Engineer: The site I'm looking at is a chemical patchwork. An exposed strand offers backbone hydrogen-bonding groups and leucine side chains, and beside it runs a helix that mixes small greasy residues with serines, a histidine and an acidic end. A binder has to pair with the strand, bury something nonpolar against the helix, and still satisfy the polar groups. The target is a putative pterin-4-alpha-carbinolamine dehydratase from Streptomyces, possibly just one domain of it, and the binder is an 89-residue minibinder.

Target sequence: MPSEPLSQKEIEDRLRELPGWAFEDDHLVRTYRLATHRAASALVSHIAVVQDELNHHSDLTLGYDTVRLSVNSHDAGGLVTEKDFDLAERVESLVPAHGAS

Starting binder sequence: MTTIRFEGYDPAHYQRVLRELAEEMGAELTIEDGVATVRSGDRPLALEFVGPKSDDEAFIDVFVSAMFNRADEATRDRARAVLRAAAAR

Predicted complex (target, then binder):
């Protein structure tokens, strides 16, 4: 069942609790920096697994020492929903183990 | 569907590696506008590579995690072996 799109106010309110995340072009976006390329690739691998666990997927970019996520809900017309925030919060819970900033 | 963009990874190299994986494991591969989409059953993964460098082990680890995390370990080990052999050629 598709989630309902969130209003701009709801997005702004939720983003206050996710420092480093931003709302751009109808996506939630975040870029993490890692100490090494190996650490960045490991983080991408972990996020890919978590996205399958949540059955909610994003666009991932593996840079040399960065990982960028960009997510919205295609089944909600390419808008941000509660599920996008569920993914963002889950990613925030796992990144300390990878040493990401 | 997950899309993973690999910066600093050679497109010609990794698209060829993916073609060999698809042939060996019976997956489907389509490449459109520089994006390679791999399907095994009904589960797609889209990949984009922006070269020129390569890191075969990082690619293999990321790809197997994204594509085969729900498969059994034998399948993941087979995929790693196929990818390594393709990358070495």
């Amino acid at each position: 069942m598709p989630s309902e799109p969130l209003s701009q106010k709801e997005i702004e309110d939720r983003l206050r609790e996710l420092p480093g995340w931003a709302f751009e072009d109808d996506h939630l976006v975040r870029t993490y920096r890692l100490a090494t390329h190996r650490a960045a690739s490991a983080l991408v691998s972990h996020i890919a697994v978590v996205q399958d666990e949540l059955n909610h997927h994003s666009d991932l970019t593996l840079g040399y020492d960065t990982v960028r996520l960009s997510v919205n809900s295609h089944d909600a017309g390419g808008l941000v929903t509660e599920k996008d925030f569920d993914l963002a919060e889950r990613v925030e819970s796992l990144v300390p183990a990878h040493g990401a900033s | 569907m997950t899309t993973i963009r690999f910066e600093g990874y050679d497109p010609a190299h990794y698209q060829r590696v993916l073609r060999e994986l698809a042939e060996e494991m019976g997956a489907e591969l389509t490449i459109e506008d520089g994006v390679a989409t791999v399907r095994s059953g009904d589960r797609p993964l889209a990949l984009e590579f922006v070269g020129p460098k390569s890191d075969d082990e990082a690619f293999i680890d990321v790809f197997v995690s994204a594509m085969f995390n729900r498969a059994d370990e034998a399948t993941r080990d087979r995929a790693r072996a196929v990818l390594r052999a393709a990358a070495a050629r």

How does the starting design meet that patchwork?

Analyst: Everything here is computed, structures and outcomes alike; nothing is measured. In the model, the binder's first strand, Thr3 to Glu7, runs along the target's Asp59 to Leu62 and trades backbone hydrogen bonds with it. Ile4 packs against the target's Val44 and Leu60, and Phe6 against its Leu62. From the binder's second helix, Val62 packs on the target's Ser41 and Val44, and Ser65 on its Ser45. Around the edge, Thr2 hydrogen-bonds to the target's Gln51, Tyr9 to its His37, and Arg43, Asn69 and Arg70 all engage its Asp52.

Engineer: Start with that helix. How would aspartate in place of Val62, together with lysine in place of Arg70, change the binder's engagement with the target?

Analyst: It is predicted to weaken engagement greatly, so the starting design remains the working design. Val62 packs on the target's Ser41 and Val44, while Arg70 hydrogen-bonds to the backbone of its Asp52. With both swaps, the model no longer places either residue reliably. A charge set against Val44 is a likely contributor, though the pair can't be separated.

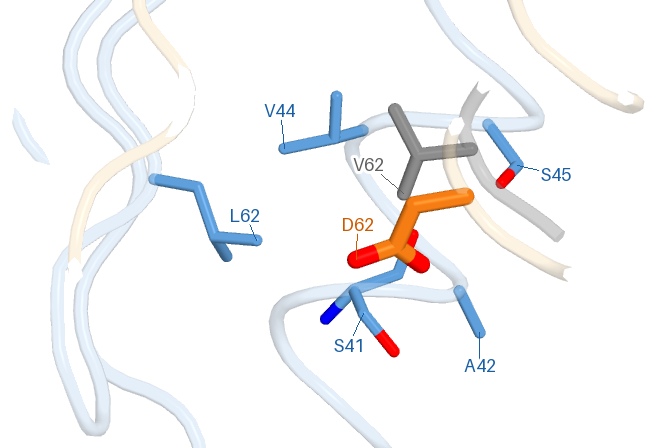
Aspartate in place of Val62 (orange, old side chain gray), laid onto the earlier design's pose, with the target's Ser41, Ala42, Val44, Ser45 and Leu62 in blue. The close-ups each come from a single predicted structure, whose polar contacts are dashed; the text counts only contacts that most of the models share.

Engineer: Now a loop residue, Asp55. Is alanine in its place a gain, a loss, or neutral with respect to binding?

Analyst: A loss, and a large one by prediction; the swap is dropped. Asp55 only grazes the target's His37, and alanine doesn't hold even that. Elsewhere, the binder's Tyr9 stops packing on the target's Leu62. Alanine removes an acidic group close to His37, which may matter, but such slight contacts don't account for the size of the drop.

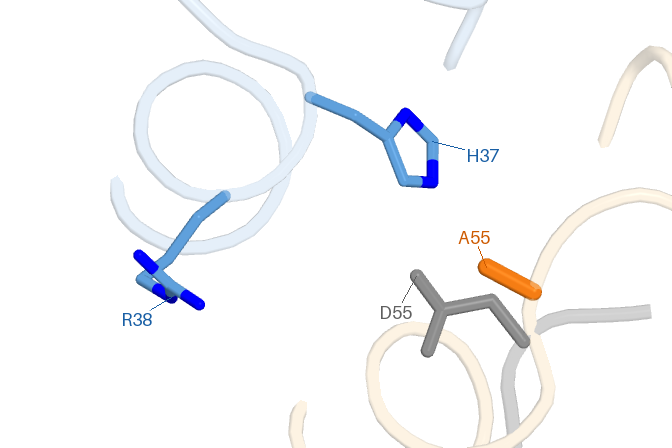
Alanine in place of Asp55, with the target's His37 and Arg38.

Engineer: At the N-terminus, take phenylalanine in place of Met1 and serine in place of Thr2. In what direction, if any, do they move binding?

Analyst: No direction; predicted binding stays put, and the working design is unchanged. Phe1 brushes the target's His57 and His74, about as lightly as Met1 touches His57 and Ser58. Ser2 keeps the packing on His57 but loses the hydrogen bond to Gln51. Thr3's backbone bond to the target's Ser58 and Ile4's packing on Val44 also disappear. Serine is close to threonine in size and polarity, which may be why the change is tolerated.

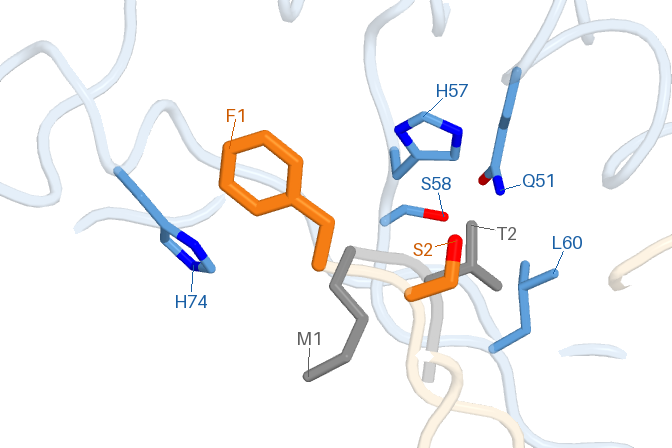
Phenylalanine in place of Met1 and serine in place of Thr2, with the target's Gln51, His57, Ser58, Leu60 and His74.

Engineer: Then keep Met1 and try a longer polar side chain: glutamine in place of Thr2. How does that change engagement?

Analyst: It weakens engagement, by a plain margin in the prediction, and isn't carried forward. Gln2 still packs on the target's His57 but doesn't make Thr2's hydrogen bond to Gln51. The binder's Arg43 gains a hydrogen bond to His57, while Thr3, Ile4 and Asn69 each lose a contact. Since serine also loses the Gln51 bond without a predicted cost, the extra length of glutamine is the likelier problem.

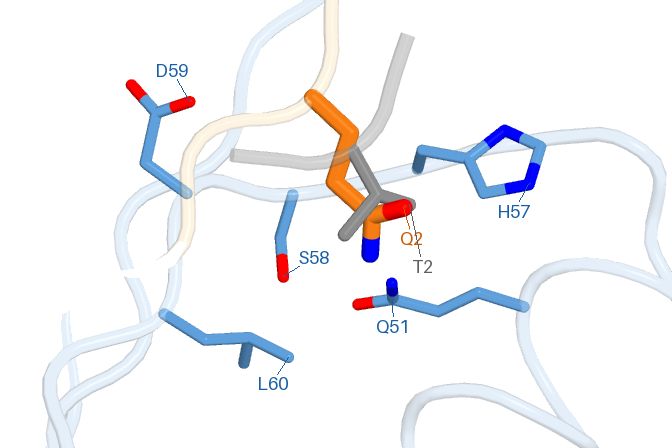
Glutamine in place of Thr2, with the target's Gln51, His57, Ser58, Asp59 and Leu60.

Engineer: Two swaps away from the interface: phenylalanine in place of Leu21, in the first helix, and alanine in place of Pro44, in the fourth strand. Gain, loss, or neutral?

Analyst: A gain, predicted to be a plain one, and both swaps enter the working design. Neither position touches the target before or after. The only listed change is a lost backbone hydrogen bond between the binder's Thr3 and the target's Ser58, which can't explain an improvement. An effect on the binder's own fold is possible, but the contacts don't show it, nor which swap matters.

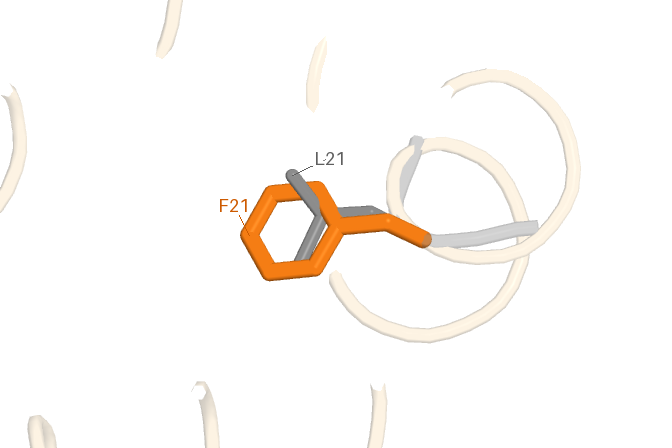
Phenylalanine in place of Leu21, with no target residue close enough to be drawn.

Engineer: Back to the strand side. In what direction do leucine in place of Thr2 and tyrosine in place of Phe6 move binding?

Analyst: Downward, and far, according to the prediction; the working design keeps Thr2 and Phe6. Leu2 gives up the hydrogen bond to the target's Gln51 and packs on its Ala48, His57 and Leu60 instead. Tyr6 still packs on Leu62, as Phe6 does. More nonpolar contact clearly isn't enough here. Tyrosine's added hydroxyl beside a leucine may hurt, but the two swaps come together.

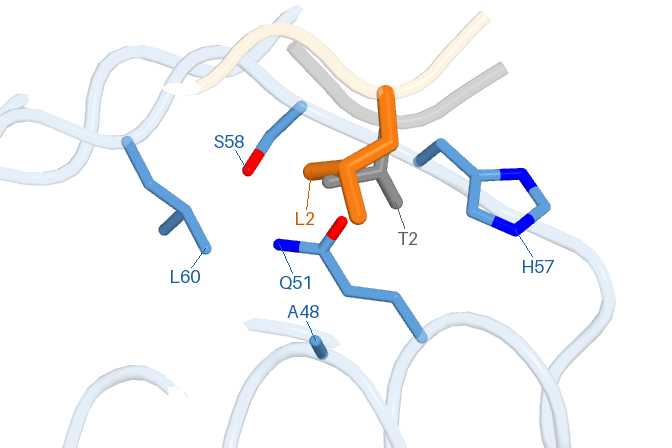
Leucine in place of Thr2, with the target's Ala48, Gln51, His57, Ser58 and Leu60.

Engineer: What about charge? How would arginine in place of Thr2, with glutamate in place of Ser65, change engagement?

Analyst: It weakens engagement, plainly though not drastically in the prediction, so neither swap is kept. Arg2 trades the hydrogen bond to Gln51 for a salt bridge with the target's Asp52, and also packs on His57. Glu65 packs on the target's Ser45, just as Ser65 does. Asp52 already has a salt bridge with the binder's Arg43, so a second may add little. Which swap costs more is unknown.

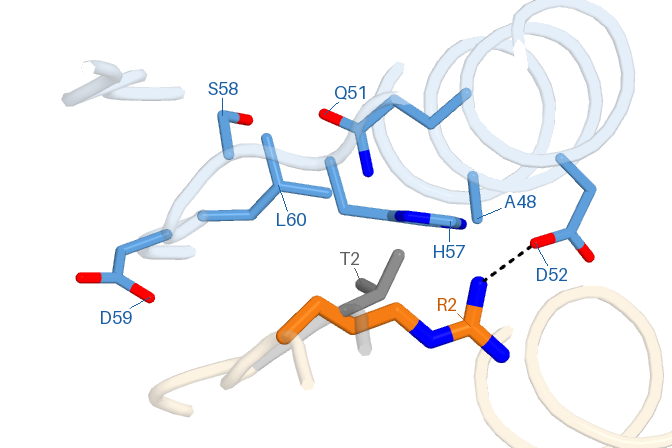
Arginine in place of Thr2, with the target's Ala48, Gln51, Asp52, His57, Ser58, Asp59 and Leu60.

Engineer: Now trim the nonpolar core: valine in place of Ile4 and alanine in place of Val62. Gain, loss, or neutral?

Analyst: A loss, again predicted to be large, and the core stays as it is. Val4 still packs on the target's Leu60 but no longer on Val44. Ala62 only grazes Val44 and Ser45, where Val62 packs on Ser41 and Val44. Both swaps remove nonpolar bulk from the same patch, which plausibly leaves Val44 poorly covered. Their separate shares are unknown.

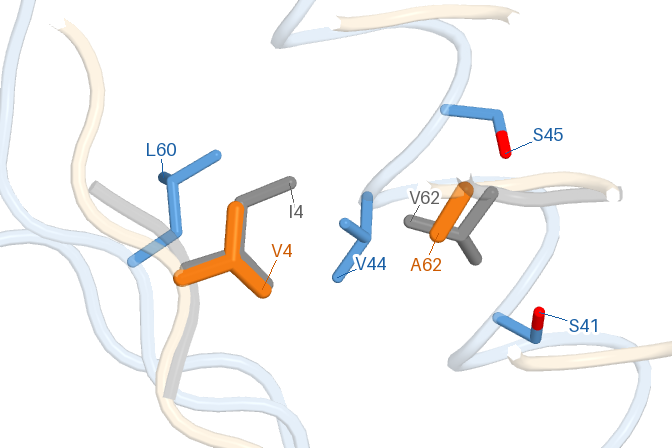
Valine in place of Ile4 and alanine in place of Val62, with the target's Ser41, Val44, Ser45 and Leu60.

Engineer: One turn further along that helix, in what direction does alanine in place of Ser65, on its own, move binding?

Analyst: Upward, by a plain predicted margin, and Ala65 joins the working design. Both serine and alanine pack on the target's Ser45, so the contact list is the same. Serine's hydroxyl has no listed hydrogen bond to the target, so losing a polar group that goes unused at the interface may be what helps.

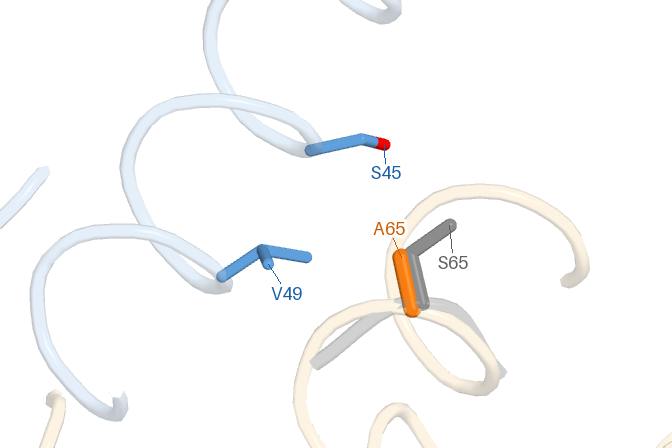
Alanine in place of Ser65, with the target's Ser45 and Val49.

Engineer: Two swaps that could add contacts: tyrosine in place of Thr3 and glutamate in place of Ala58. How do they change engagement?

Analyst: They weaken engagement, the prediction says, by a plain amount, and the working design stands. Tyr3 keeps the backbone hydrogen bond to the target's Leu60 and adds packing on Asp59. Glu58 forms a salt bridge with the target's Arg38 and packs on Arg38 and Ser41, where Ala58 merely grazes His37 and Ser41. The listed contacts grow while the prediction falls, so they don't explain the result.

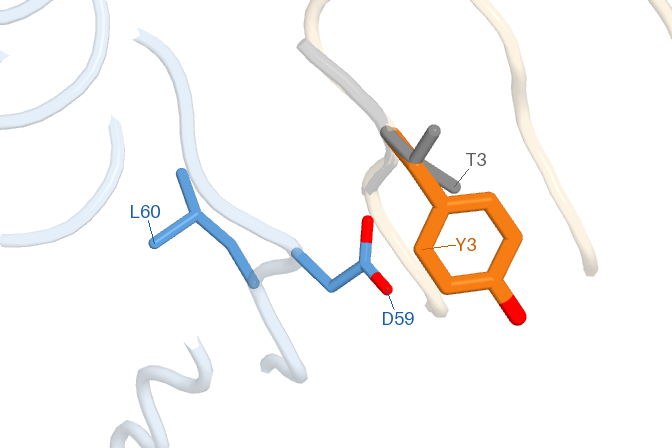
Tyrosine in place of Thr3, with the target's Asp59 and Leu60.

Engineer: Next, a charge reversal in the binder's second strand: arginine in place of Glu32. Gain, loss, or neutral?

Analyst: Neutral, as predicted binding goes, so the swap isn't adopted. Neither side chain reaches the target, which fits the lack of effect. The binder's Glu7 loses its packing on the target's Gly63, with no visible consequence.

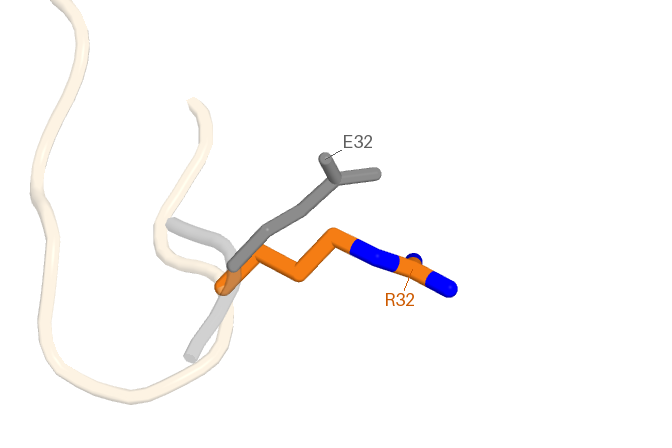
Arginine in place of Glu32, with no target residue close enough to be drawn.

Engineer: In what direction do valine in place of Arg43 and threonine in place of Val62 move binding?

Analyst: Downward, with a large predicted drop, and both original residues stay. Val43 has no steady contact, so Arg43's salt bridge with the target's Asp52 is gone. Thr62 replaces Val62's packing on Ser41 and Val44 with hydrogen bonds to Ser41 and Ser45. Those bonds evidently don't compensate. Lost nonpolar cover over Val44 and the lost salt bridge are both candidate reasons.

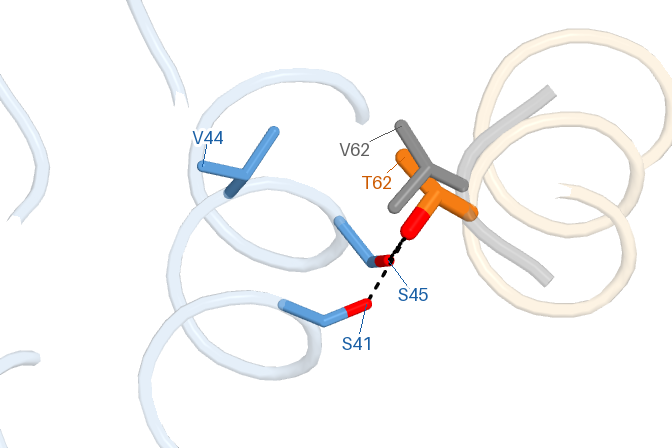
Threonine in place of Val62, with the target's Ser41, Val44 and Ser45.

Engineer: Position 65 holds alanine now. How would isoleucine in place of Ala65 change engagement?

Analyst: It leaves engagement unchanged in the prediction, and alanine is retained. Ile65 packs on the target's Ser45, as Ala65 does. Meanwhile the binder's Ile4 loses its packing on Val44, and Glu7 its packing on Gly63. The added nonpolar bulk is tolerated, perhaps because its benefit is offset by those losses.

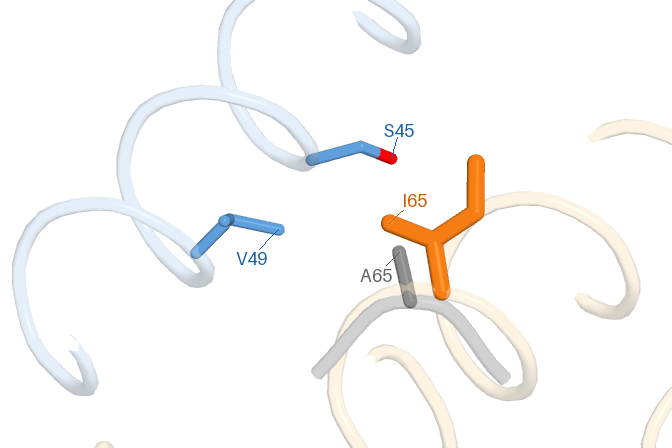
Isoleucine in place of Ala65, with the target's Ser45 and Val49.

Engineer: And a charge in the middle of the strand: glutamate in place of Ile4, alone. Gain, loss, or neutral?

Analyst: A loss, and the model expects a large one; Ile4 stays. Ile4 packs on the target's Val44 and Leu60, whereas Glu4 can't be placed with any confidence. A negative charge is poorly suited to a patch made by valine and leucine, and here no second swap clouds the reading.

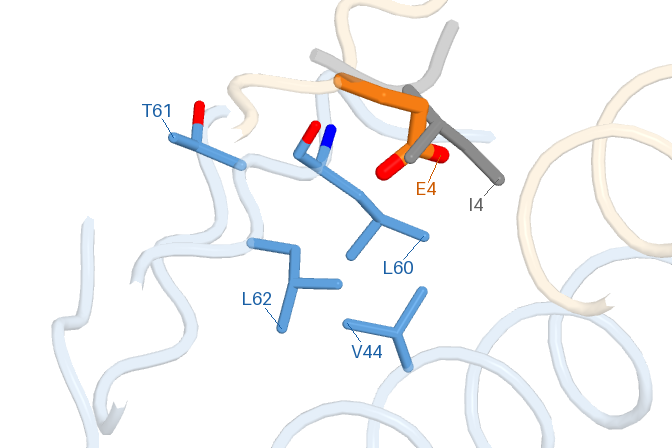
Glutamate in place of Ile4, with the target's Val44, Leu60, Thr61 and Leu62.

Engineer: In what direction do methionine in place of Phe6 and tyrosine in place of Arg43 move binding?

Analyst: No direction; the predicted level holds, and the working design keeps Phe6 and Arg43. Met6 touches the target's Leu62 only lightly, and Tyr43 makes no steady contact, so the salt bridge to Asp52 is lost. Ile4's packing on Val44 and Glu7's on Gly63 go too. Methionine is nonpolar like phenylalanine, which may help it pass. The pair also suggests that Arg43's salt bridge isn't indispensable.

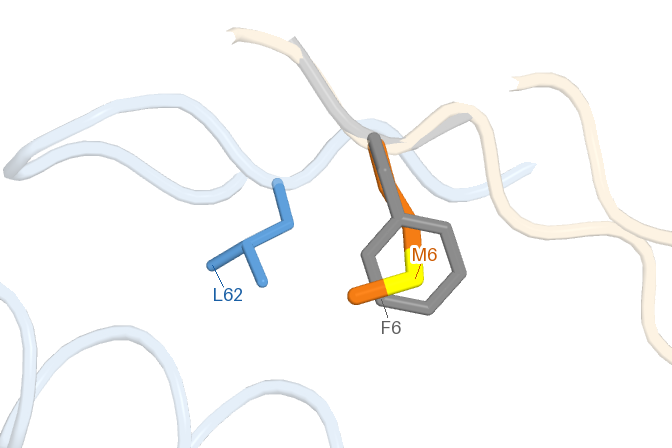
Methionine in place of Phe6, with the target's Leu62.

Engineer: How would tryptophan in place of Arg5, with alanine in place of Phe6, change engagement?

Analyst: It weakens engagement severely, by prediction, and is set aside. Arg5 normally makes backbone hydrogen bonds to the target's Leu60 and Leu62 and packs on Thr61, while Phe6 packs on Leu62. After the swaps neither position has a steady contact, and the binder sits in a different pose. Losing Phe6's large nonpolar side chain may contribute, but the two effects are inseparable.

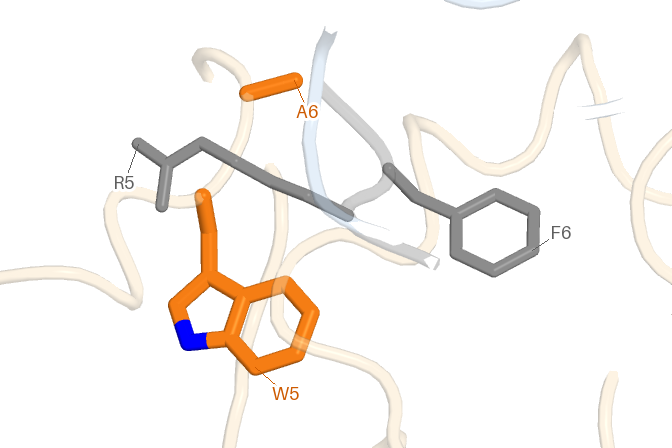
Tryptophan in place of Arg5 and alanine in place of Phe6, with the old binder laid onto the new pose and no target residue close enough to be drawn.

Engineer: A gentler change on the same strand: aspartate in place of Glu7. Gain, loss, or neutral?

Analyst: Neutral, in the model's estimate, so Glu7 remains. Asp7 keeps the backbone hydrogen bond to the target's Leu62 but loses Glu7's packing on Thr61 and Gly63. The charge is the same and the side chain shorter, so the side-chain packing here seems to count for little.

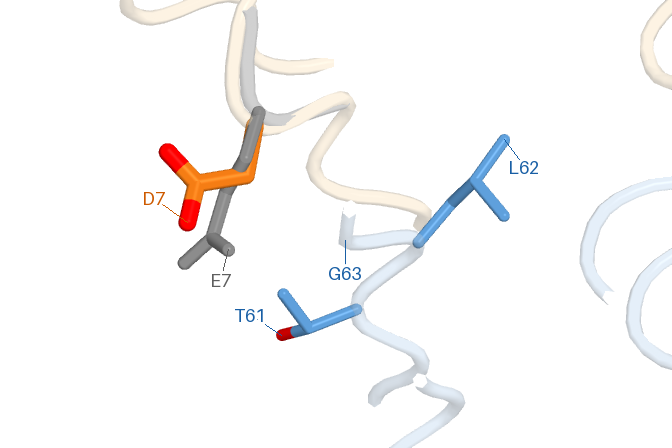
Aspartate in place of Glu7, with the target's Thr61, Leu62 and Gly63.

Engineer: Beside the sensitive Asp55 sits Ser54. In what direction does glycine in its place move binding?

Analyst: Upward, a plain gain by prediction, and Gly54 is carried forward. Neither serine nor glycine touches the target. But the neighboring Asp55 now packs on the target's His37, while Glu7 loses its packing on Gly63. Glycine is the more flexible residue, which may let Asp55 settle better.

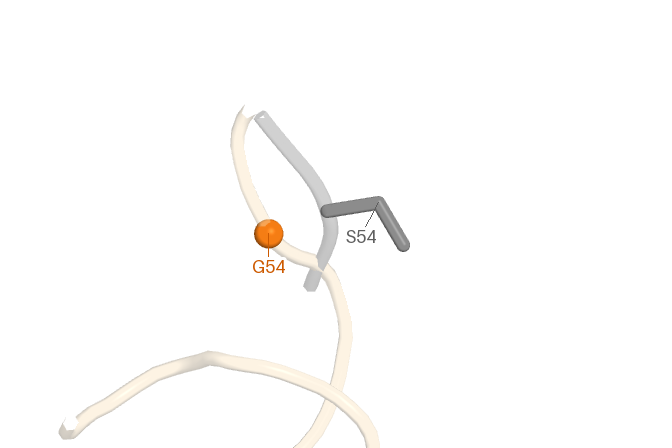
Glycine in place of Ser54, with no target residue close enough to be drawn.

Engineer: Does glycine help in the second helix as well? How would it change engagement in place of Ala66?

Analyst: It leaves engagement unchanged, as far as the prediction shows, and Ala66 stays. Alanine and glycine both just skim the target's Ala48 and Asp52, so there is little contact to lose.

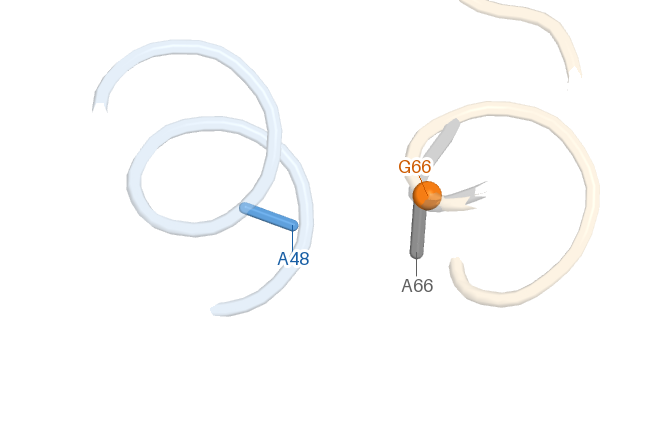
Glycine in place of Ala66, with the target's Ala48.

Engineer: So which design stands at the end?

Analyst: The one carrying Phe21, Ala44, Gly54 and Ala65. Its predicted binding is far better than the starting design's, and its interface is modelled with confidence. Whether it binds in reality is unknown.

Final binder sequence: MTTIRFEGYDPAHYQRVLREFAEEMGAELTIEDGVATVRSGDRALALEFVGPKGDDEAFIDVFVAAMFNRADEATRDRARAVLRAAAAR

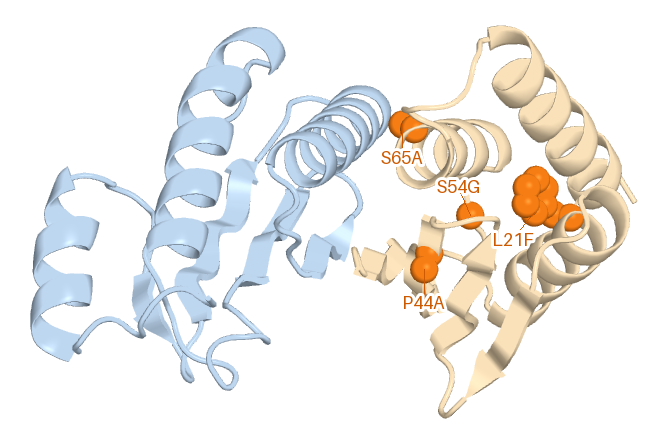
The whole final complex, with the target pale blue, the binder pale orange, and the side chains that differ from the start shown as orange spheres.

Engineer: What does this target want from a binder?

Analyst: The predictions favor a strand laid along the target's Asp59 to Leu62, with nonpolar side chains at its core. Ile4 should stay nonpolar, since glutamate alone is very costly there. Position 6 favors a nonpolar side chain over Leu62: phenylalanine is kept and methionine passes, though each swap there comes with another. Position 7 accepts either acid.

On the helix, Val62 looks important for covering Val44. Aspartate, alanine and threonine all accompany large predicted losses, but always with a second swap. Position 65 favors alanine over serine and tolerates isoleucine.

At the edges, position 2 favors a short side chain such as threonine or serine; glutamine is worse alone, and leucine and arginine are worse in pairs. Asp55 should keep its acid near His37, with glycine before it. Arg43, Asn69 and Arg70 all engage Asp52, yet Arg43's salt bridge looks dispensable in one pair, and the other two are never tested alone.

What to avoid, then, is charge in the nonpolar core, and counting contacts as proof: added salt bridges at positions 2 and 58 both accompany predicted losses. And two of the gains, the paired swaps at 21 and 44 and the glycine at 54, come from positions that never touch the target.